Mutations in a minibinder against a bacterial MIP18 family-like domain

The binder covers a surface of a bacterial MIP18 family-like domain-containing protein where a proline-rich, partly acidic loop runs between two helical patches. One patch presents methionine and acidic side chains, and the other, near the end of the chain, presents valines, a tyrosine and basic residues. All structures and binding outcomes described here are computed, and none comes from an experiment.

Target sequence: MPTDAELWDALGTVTDPEYPLSIVDLGMVYGAAMEGRTAHVTMTFTSVGCPAIEMLVTDVRDAVGRLSGVSEVDVAIVWDPPWNKDRISDRGRKVLAVYGVVS

Starting binder sequence: MSAFELIRDLIFLRYARRLIRRHRRRYRRVRRARKDIEDPEYREIAKELLEFFLKQIEKFKRYYRERARRILQ

Structure prediction before any mutation:
Amino acid sequence: MPTDAELWDALGTVTDPEYPLSIVDLGMVYGAAMEGRTAHVTMTFTSVGCPAIEMLVTDVRDAVGRLSGVSEVDVAIVWDPPWNKDRISDRGRKVLAVYGVVS
Amino acid sequence: MSAFELIRDLIFLRYARRLIRRHRRRYRRVRRARKDIEDPEYREIAKELLEFFLKQIEKFKRYYRERARRILQ
Repeated sequence: MPTDAELWDALGTVTDPEYPLSIVDLGMVYGAAMEGRTAHVTMTFTSVGCPAIEMLVTDVRDAVGRLSGVSEVDVAIVWDPPWNKDRISDRGRKVLAVYGVVS
Repeated sequence: MSAFELIRDLIFLRYARRLIRRHRRRYRRVRRARKDIEDPEYREIAKELLEFFLKQIEKFKRYYRERARRILQ
């Protein structure tokens, strides 16, 4: 059975196509928990028209599904509450600030 | 393939091309700027940015090719 930390670490390997951040640092993952052998991931997107939604959901399923003890991955896409920039992690803010200074 | 699916795939191909071009530009800008960074923490973050942009370029080139093949079948 994966721990909560292992679950979130796996999600942290999934990168956003536009921002130079993981989906975790970008604040797109609202929740992740094991229920039996099923991982339940609740996530959102920075905009409703993102052409990469299918790709990102696949990446999440792959990353979490590789964890030992996970038989199924359920990804729920939610739009409420909507994503906003205040959800970006402290680490994410630092990466973006450095990018803004050097570019 | 339905007309909806074709339009969706064409939108994705244009998106992927735009992202590849944008990440190449970002890579060059950061690579150039990194030479002048004195702060060790900022210098390490800039290295991470370079790695991210290269990874994303290769990822979207692969997705572009795979999606393009699907349209041509």

The 73-residue binder lays two helices across this surface. The first runs past the target's Pro51, Glu18, Tyr99 and Val102, and the second returns past Lys94, Val95, Pro20 and Met55. Each mutant carries one binder mutation and is compared with the incumbent, the best design up to that point, which is initially the starting sequence.

(1) R26M changes Arg26 in the binder's first helix, which hydrogen-bonds to the backbone of target Glu18 and both packs against and hydrogen-bonds to target Tyr99. Predicted affinity stays about the same, and the incumbent is kept. Methionine gives up the hydrogen bonds but lies against the target's Tyr99, Val102 and Ser103. Binder His23 loses its hold on the loop, while the first helix gains contact with target Met55. The added packing may offset the polar losses.

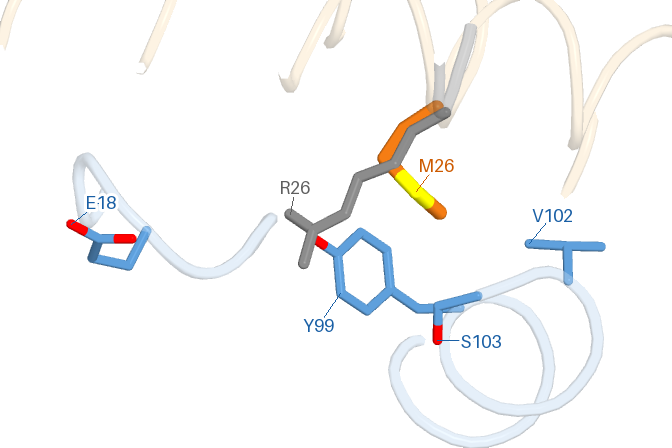
R26M beside target Glu18, Tyr99, Val102 and Ser103, with the old side chain in gray, the new one in orange and target residues in blue. Throughout, dashed lines are the polar contacts of just the one model drawn; some don't hold up in repeat predictions, and the text doesn't count them.

(2) L49I changes Leu49 in the binder's second helix, which rests on target Pro20 and Tyr99. The calculations indicate that it favors complex formation, and the mutant becomes the incumbent. Isoleucine keeps these partners and adds target Val95, while binder Phe12 settles against target Met55. Leucine and isoleucine are the same size, so the gain probably reflects a shape better matched to this nonpolar site.

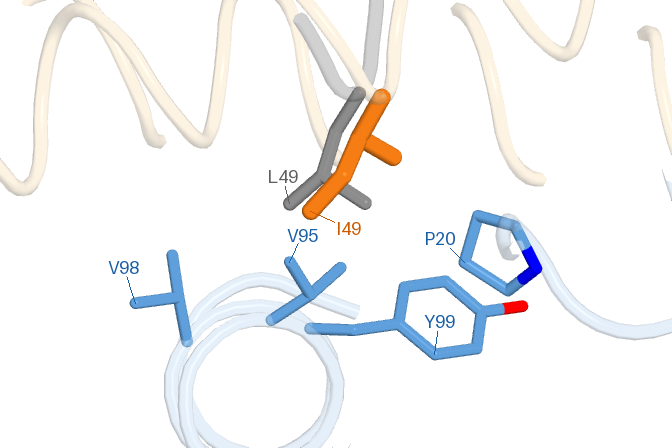
L49I with target Pro20, Val95, Val98 and Tyr99.

(3) Y15M replaces Tyr15 in the binder's first helix, which hydrogen-bonds to target Glu18 and packs against Glu18, Pro51 and Ala52. Relative to the incumbent, modelled binding deteriorates, and the mutation is dropped. Methionine still reaches Pro51 and Ala52 but has no hydroxyl to offer Glu18, and binder Leu19 comes away from target Pro17 and Glu18. The tyrosine appears to hold this part of the helix against the loop.

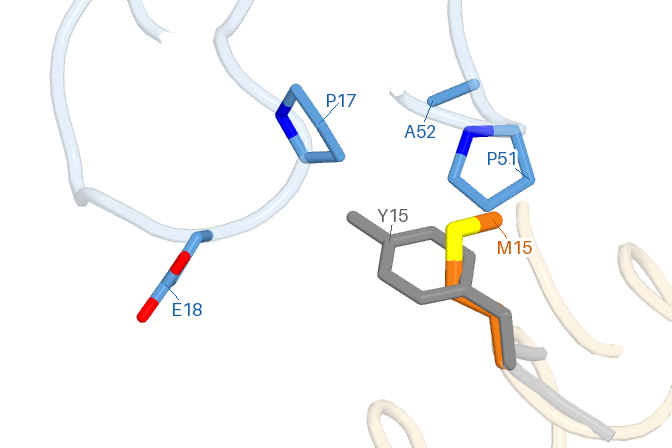
Y15M with target Pro17, Glu18, Pro51 and Ala52.

(4) R29K alters Arg29 in the binder's first helix, which only grazes target Val102 and Ser103. Interaction with the target is predicted to be essentially unaffected, so the incumbent stands. Lysine brushes the same residues just as lightly. Exchanging one long, positive side chain for another at the rim probably leaves the target's surroundings much as they were.

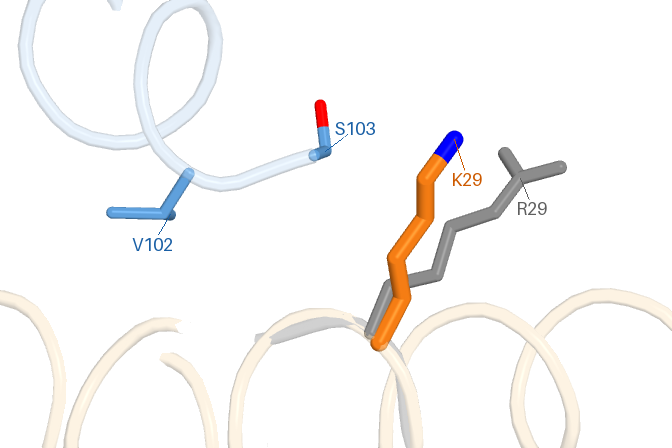
R29K with target Val102 and Ser103.

(5) E41M replaces Glu41, early in the binder's second helix, which lies along target Lys94 and forms a salt bridge with it. The computed result is largely unaltered binding, and the mutation is not retained. Methionine makes no lasting contact with the target. The lost bridge thus seems to contribute little, as is common for exposed charge pairs that compete with water.

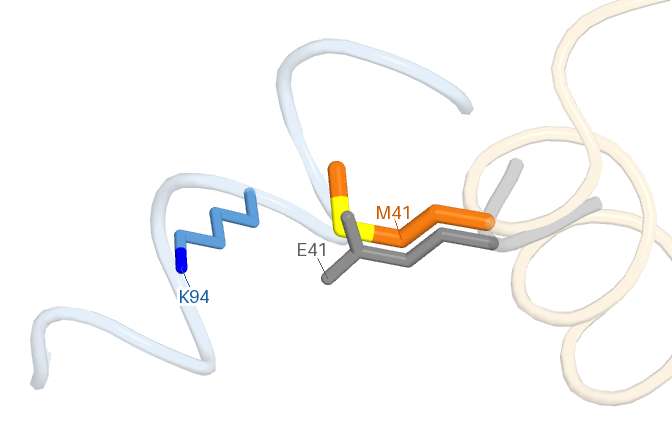
E41M with target Lys94.

(6) I49V shortens binder Ile49, which sits against target Pro20, Val95 and Tyr99. Predicted affinity goes down, and isoleucine stays. Valine reaches only Pro20. Elsewhere, binder Arg29 gains contact with target Val102, but binder Arg8, Phe12 and Val30 lose their contacts with target Glu54, Met55 and Tyr99, respectively. Valine branches like isoleucine but is a carbon smaller, and is probably too short to span the gap between the target's loop and helix.

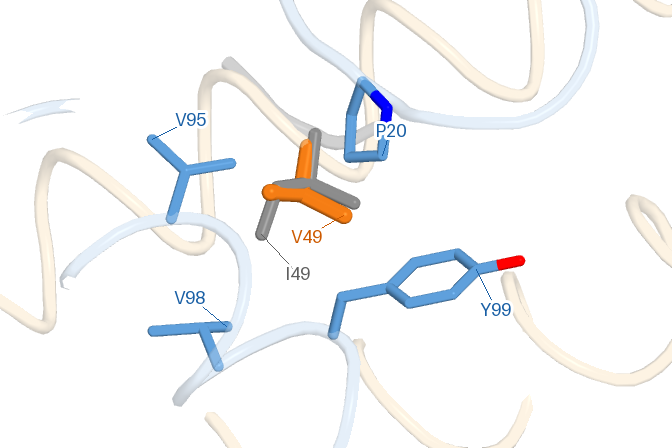
I49V with target Pro20, Val95, Val98 and Tyr99.

(7) A33M enlarges Ala33, late in the binder's first helix, which touches target Val102. The calculations indicate that it is roughly neutral toward complex formation, and the incumbent is unchanged. Methionine also touches Val102. The binder gains contacts with target Val98 and Ser103 but loses some with Thr15, Met55 and Tyr99, including that of its Phe12 with Met55. The extra bulk seems to redistribute contacts without a net benefit.

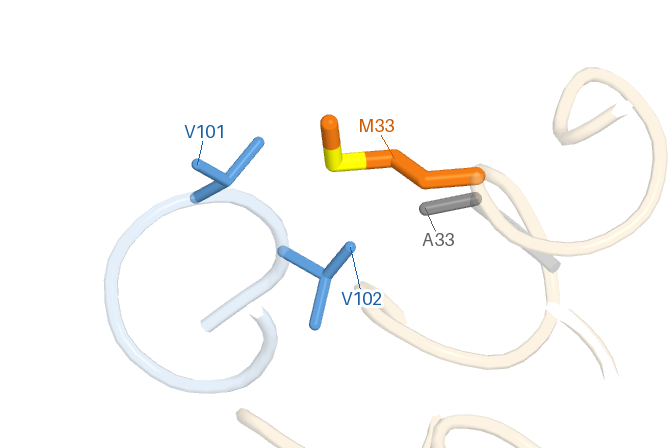
A33M with target Val101 and Val102.

(8) F12Y adds a hydroxyl to Phe12 in the binder's first helix, whose ring leans on target Met55. Modelled binding deteriorates relative to the incumbent, which keeps its phenylalanine. The tyrosine leaves Met55 and only skims target Pro51, and binder Tyr15 stops packing against target Glu18. A polar tip may be poorly accommodated beside these nonpolar residues. The loss of the Met55 contact is an incomplete explanation, since A33M loses it without an evident penalty.

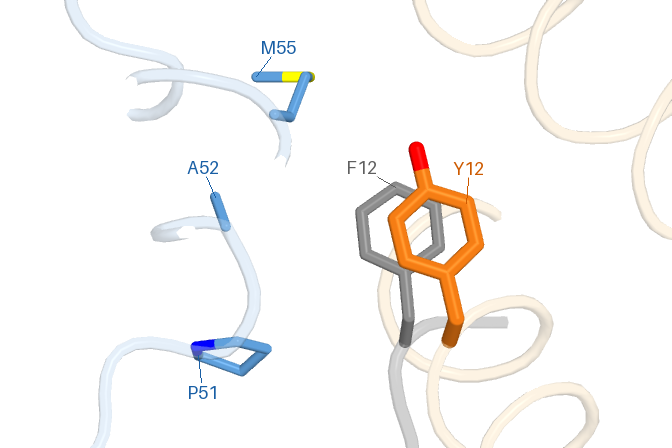
F12Y with target Pro51, Ala52 and Met55.

(9) Y15V puts a small, branched residue in place of binder Tyr15, which links target Glu18 to Pro51 and Ala52. Interaction with the target is predicted to be strongly disfavored, and the mutant is discarded. Valine touches only Pro51, and binder Leu19 loses target Pro17. Like methionine, valine cannot hydrogen-bond to Glu18, but it also falls short of Ala52 and is less suited to a helix, which may account for the larger penalty.

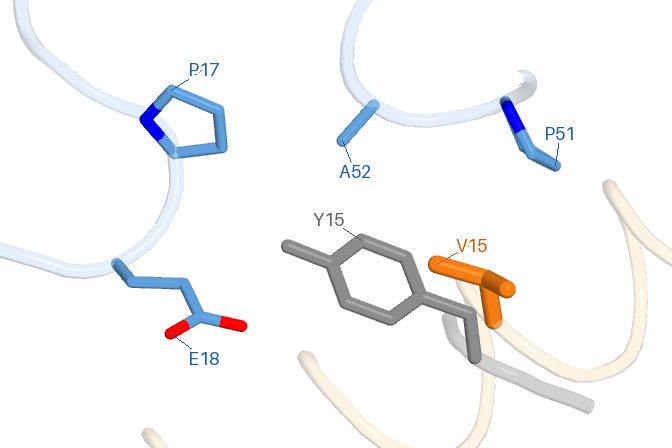
Y15V with target Pro17, Glu18, Pro51 and Ala52.

(10) I49W introduces a large aromatic side chain where binder Ile49 meets target Pro20, Val95 and Tyr99. The computed result is tighter binding, and this mutant becomes the incumbent. Tryptophan keeps those partners, extends to target Tyr19 and Leu96, and hydrogen-bonds to the backbone of Val95. The surrounding contacts shift: binder Phe52 gains target Glu18, binder Gln56 trades a hydrogen bond to target Thr15 for one to the Pro17 backbone, and binder Tyr15 and Phe53 stop packing on target Glu18 and Tyr99, respectively. The indole probably fills space that leucine, isoleucine and valine leave empty, while also finding a partner for its ring NH.

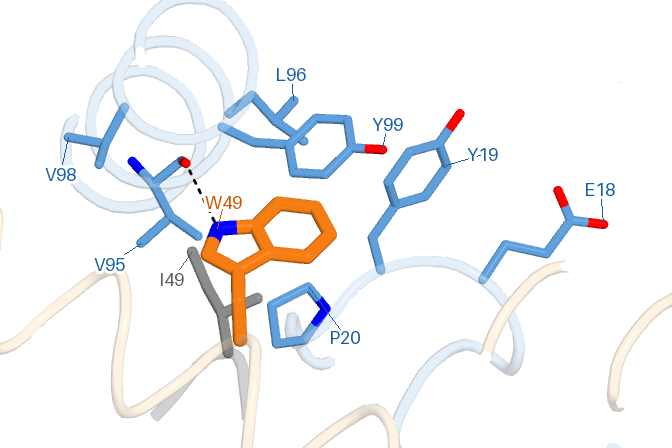
I49W with target Glu18, Tyr19, Pro20, Val95, Leu96, Val98 and Tyr99.

(11) R26A truncates binder Arg26, which in this incumbent lies against target Tyr99 and hydrogen-bonds to it. Predicted affinity goes down, so arginine remains. Alanine scarcely reaches Tyr99, and new packing of binder Arg22 on target Glu18 and binder Phe53 on Tyr99 does not compensate. Since methionine is tolerated here in the starting design, a side chain long enough to cover Tyr99 seems more important than the charge or the hydrogen bond.

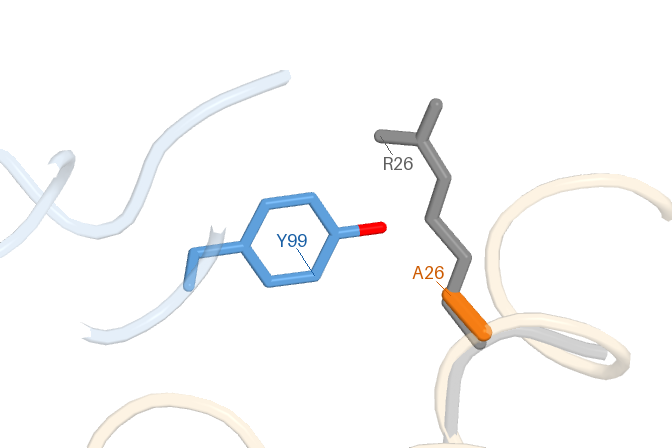
R26A with target Tyr99.

(12) L19P replaces Leu19, in the middle of the binder's first helix, which rests on target Pro17 and Glu18. The calculations indicate that it strongly disfavors complex formation, and it is not carried forward. Proline has no persistent target contact. Binder Tyr15 loses both its hydrogen bond to Glu18 and its contact with target Ala52, and binder Phe60 leaves Pro17. New salt bridges from binder Arg26 and Arg67 to target Glu18 and Glu54 do not rescue the mutant. Proline lacks the backbone NH that a helix needs, so local distortion probably compounds the loss of leucine's packing.

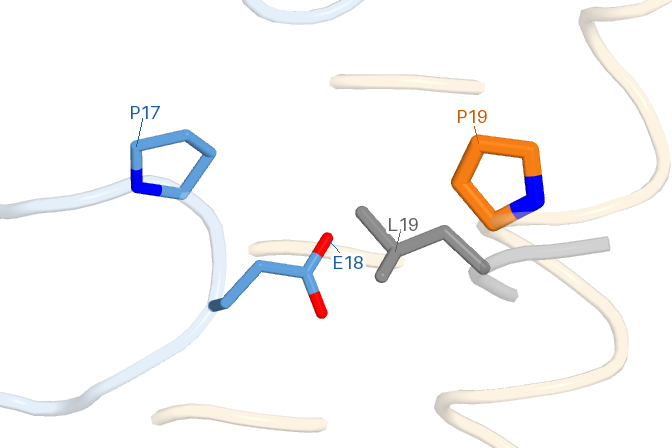
L19P with target Pro17 and Glu18.

(13) R22K changes Arg22 in the binder's first helix, a salt-bridge partner of target Glu18. Modelled binding remains about level with that of the incumbent, which is retained. Lysine forms the same bridge, and binder Arg67 gains one to target Glu54. Either positive side chain appears adequate here, although the value of the charge itself remains untested.

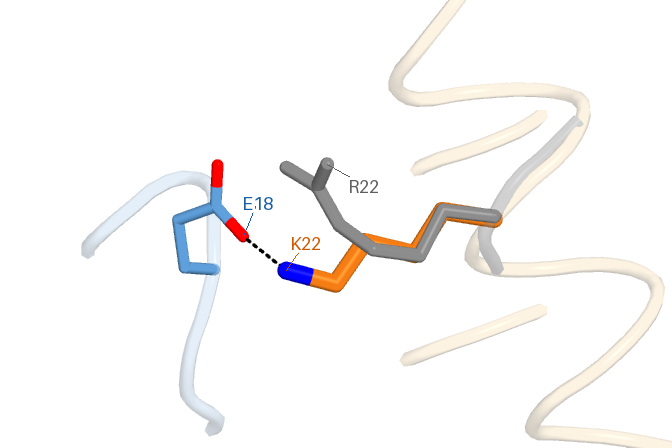
R22K with target Glu18.

(14) R18W replaces Arg18 in the binder's first helix, which has no regular contact with the target. The interaction is predicted to be little affected, and the incumbent stands. Tryptophan likewise finds no partner, and a distant salt bridge between binder Arg67 and target Glu54 brings no clear gain. A large ring presumably helps only where there is target surface for it to cover.

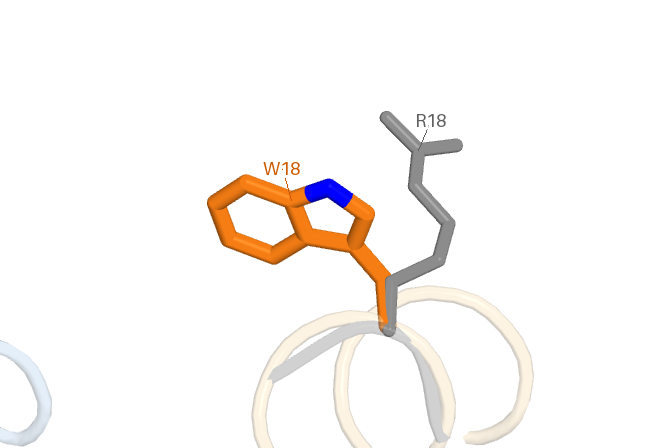
R18W, with no target residue near enough to be drawn.

(15) Y15V is now made in the Trp49 background, where binder Tyr15 hydrogen-bonds to target Glu18 and packs against Pro51 and Ala52. The computed result is much weaker binding, and tyrosine is kept. Valine touches target Pro51 and Met55 but neither Glu18 nor Ala52. Binder Phe12 gains target Glu54, while binder Leu19 and Arg26 lose their packing on target Pro17 and Tyr99. The large penalty in both backgrounds suggests that better filling at position 49 cannot substitute for this tyrosine.

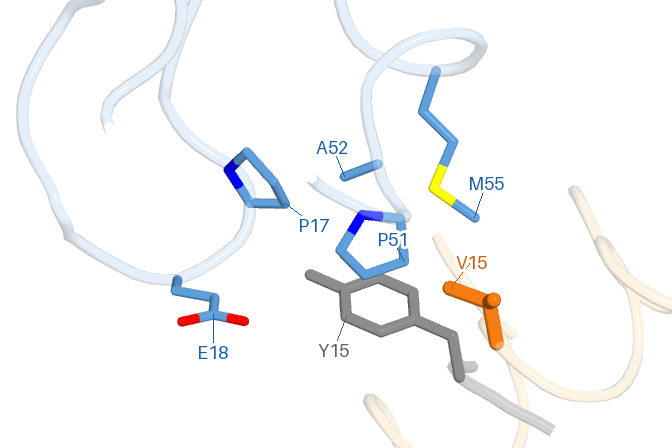
Y15V with target Pro17, Glu18, Pro51, Ala52 and Met55.

(16) I11E places a negative charge at Ile11 in the binder's first helix, which touches target Pro51 in the starting design but has no stable contact in the incumbent. Predicted affinity stays about the same, and the mutation is left out. Glutamate only brushes Pro51. The position is probably exposed enough for the charge to remain in water.

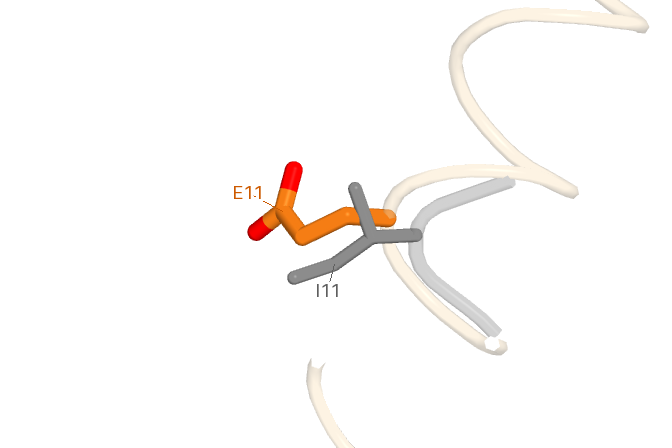
I11E, with no target residue close enough to be shown.

(17) E48Q removes the charge from Glu48 in the binder's second helix, which forms a salt bridge with target Arg91. The calculations indicate that it is close to neutral toward complex formation, so the incumbent is kept. Glutamine loses the bridge and makes only glancing contact with target Pro20, Arg91 and Val95. As at binder position 41, a charge pair along this edge appears dispensable.

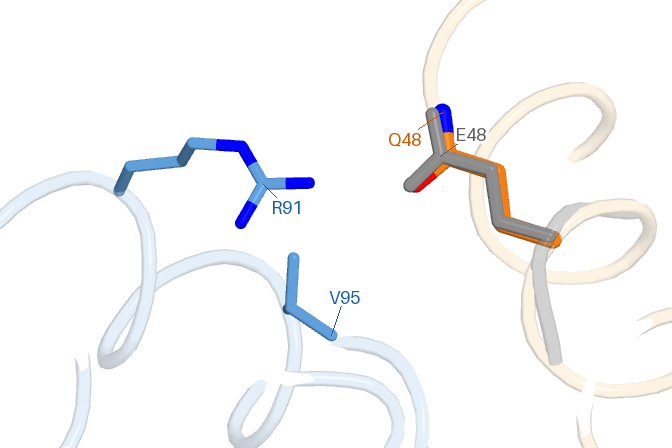
E48Q with target Arg91 and Val95.

(18) A33V adds a branched side chain at binder Ala33, which sits against target Val102. Modelled binding is essentially unchanged relative to the incumbent, and alanine stays. Valine keeps the Val102 contact, while binder Val30 loses it and binder Tyr42 gains target Val101. Alanine, methionine and valine all serve, suggesting an open edge with no cavity to reward a larger residue.

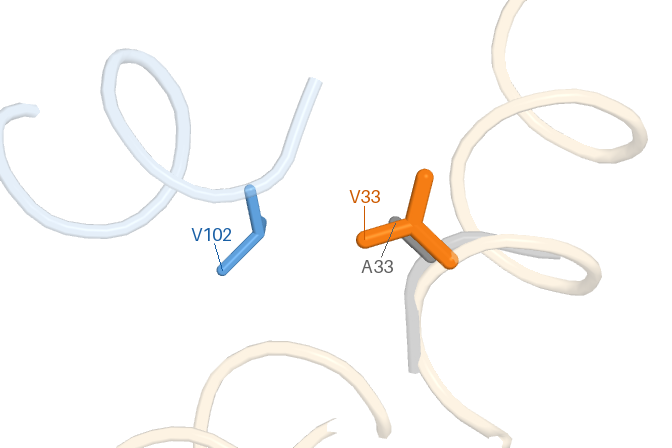
A33V with target Val102.

(19) R8N replaces Arg8, near the start of the binder's first helix, which forms a salt bridge with target Glu54. Interaction with the target is predicted to be largely unaffected, and the incumbent stands. The shorter, uncharged asparagine makes no sustained contact with the target, so this peripheral bridge also seems to add little.

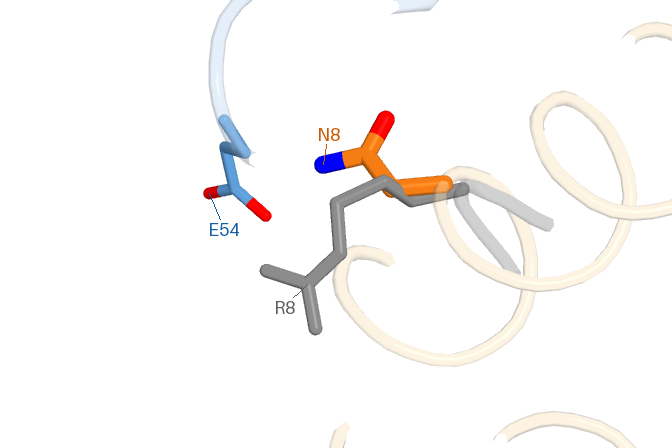
R8N with target Glu54.

The best design overall is mutant 10, which differs from the start only at position 49, where leucine has become tryptophan by way of isoleucine. It is predicted to bind far better than the starting design, and its interface is modelled with confidence.

Final binder sequence: MSAFELIRDLIFLRYARRLIRRHRRRYRRVRRARKDIEDPEYREIAKEWLEFFLKQIEKFKRYYRERARRILQ

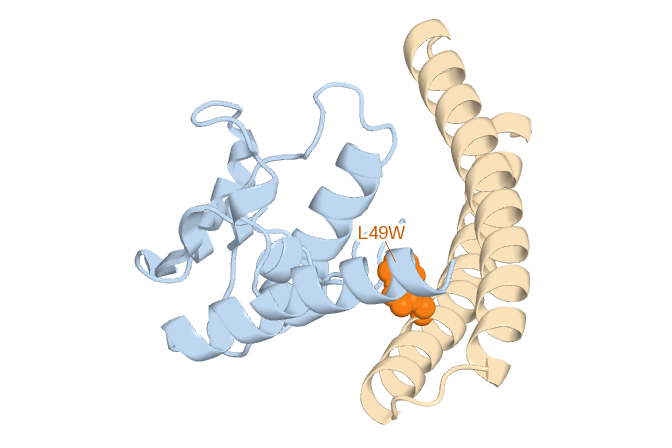
The whole final complex, with the target in pale blue, the binder in pale orange and Trp49, the side chain that differs from the start, as orange spheres.

The predictions favor a binder that grips the target's Pro17–Pro20 loop and ties it to the neighboring patches. Binder position 49 does best with tryptophan, which fills the site lined by target Tyr19, Pro20, Val95, Leu96 and Tyr99 and hydrogen-bonds to the Val95 backbone. Position 15 favors tyrosine, which covers target Pro51 and Ala52 while offering its hydroxyl to Glu18. Position 26 needs the length to lie against target Tyr99, as arginine and methionine do. Leucine at 19 supplies helix-compatible packing on the loop, and phenylalanine is preferred to tyrosine at 12, although that comparison predates Trp49 and Phe12 has no steady contact in the final model. Binder Ile45, Phe52, Phe60 and Tyr63 also line the interface, but their importance is untested.

The calculations are largely indifferent to the substitutions tried at binder positions 11, 18, 22, 29 and 33, and to removing any one of the salt bridges to target Glu54, Arg91 or Lys94. They weigh against small side chains at positions 15, 26 and 49, against exchanging Tyr15 even for a long nonpolar residue, and against proline in the helix where it crosses the target's loop.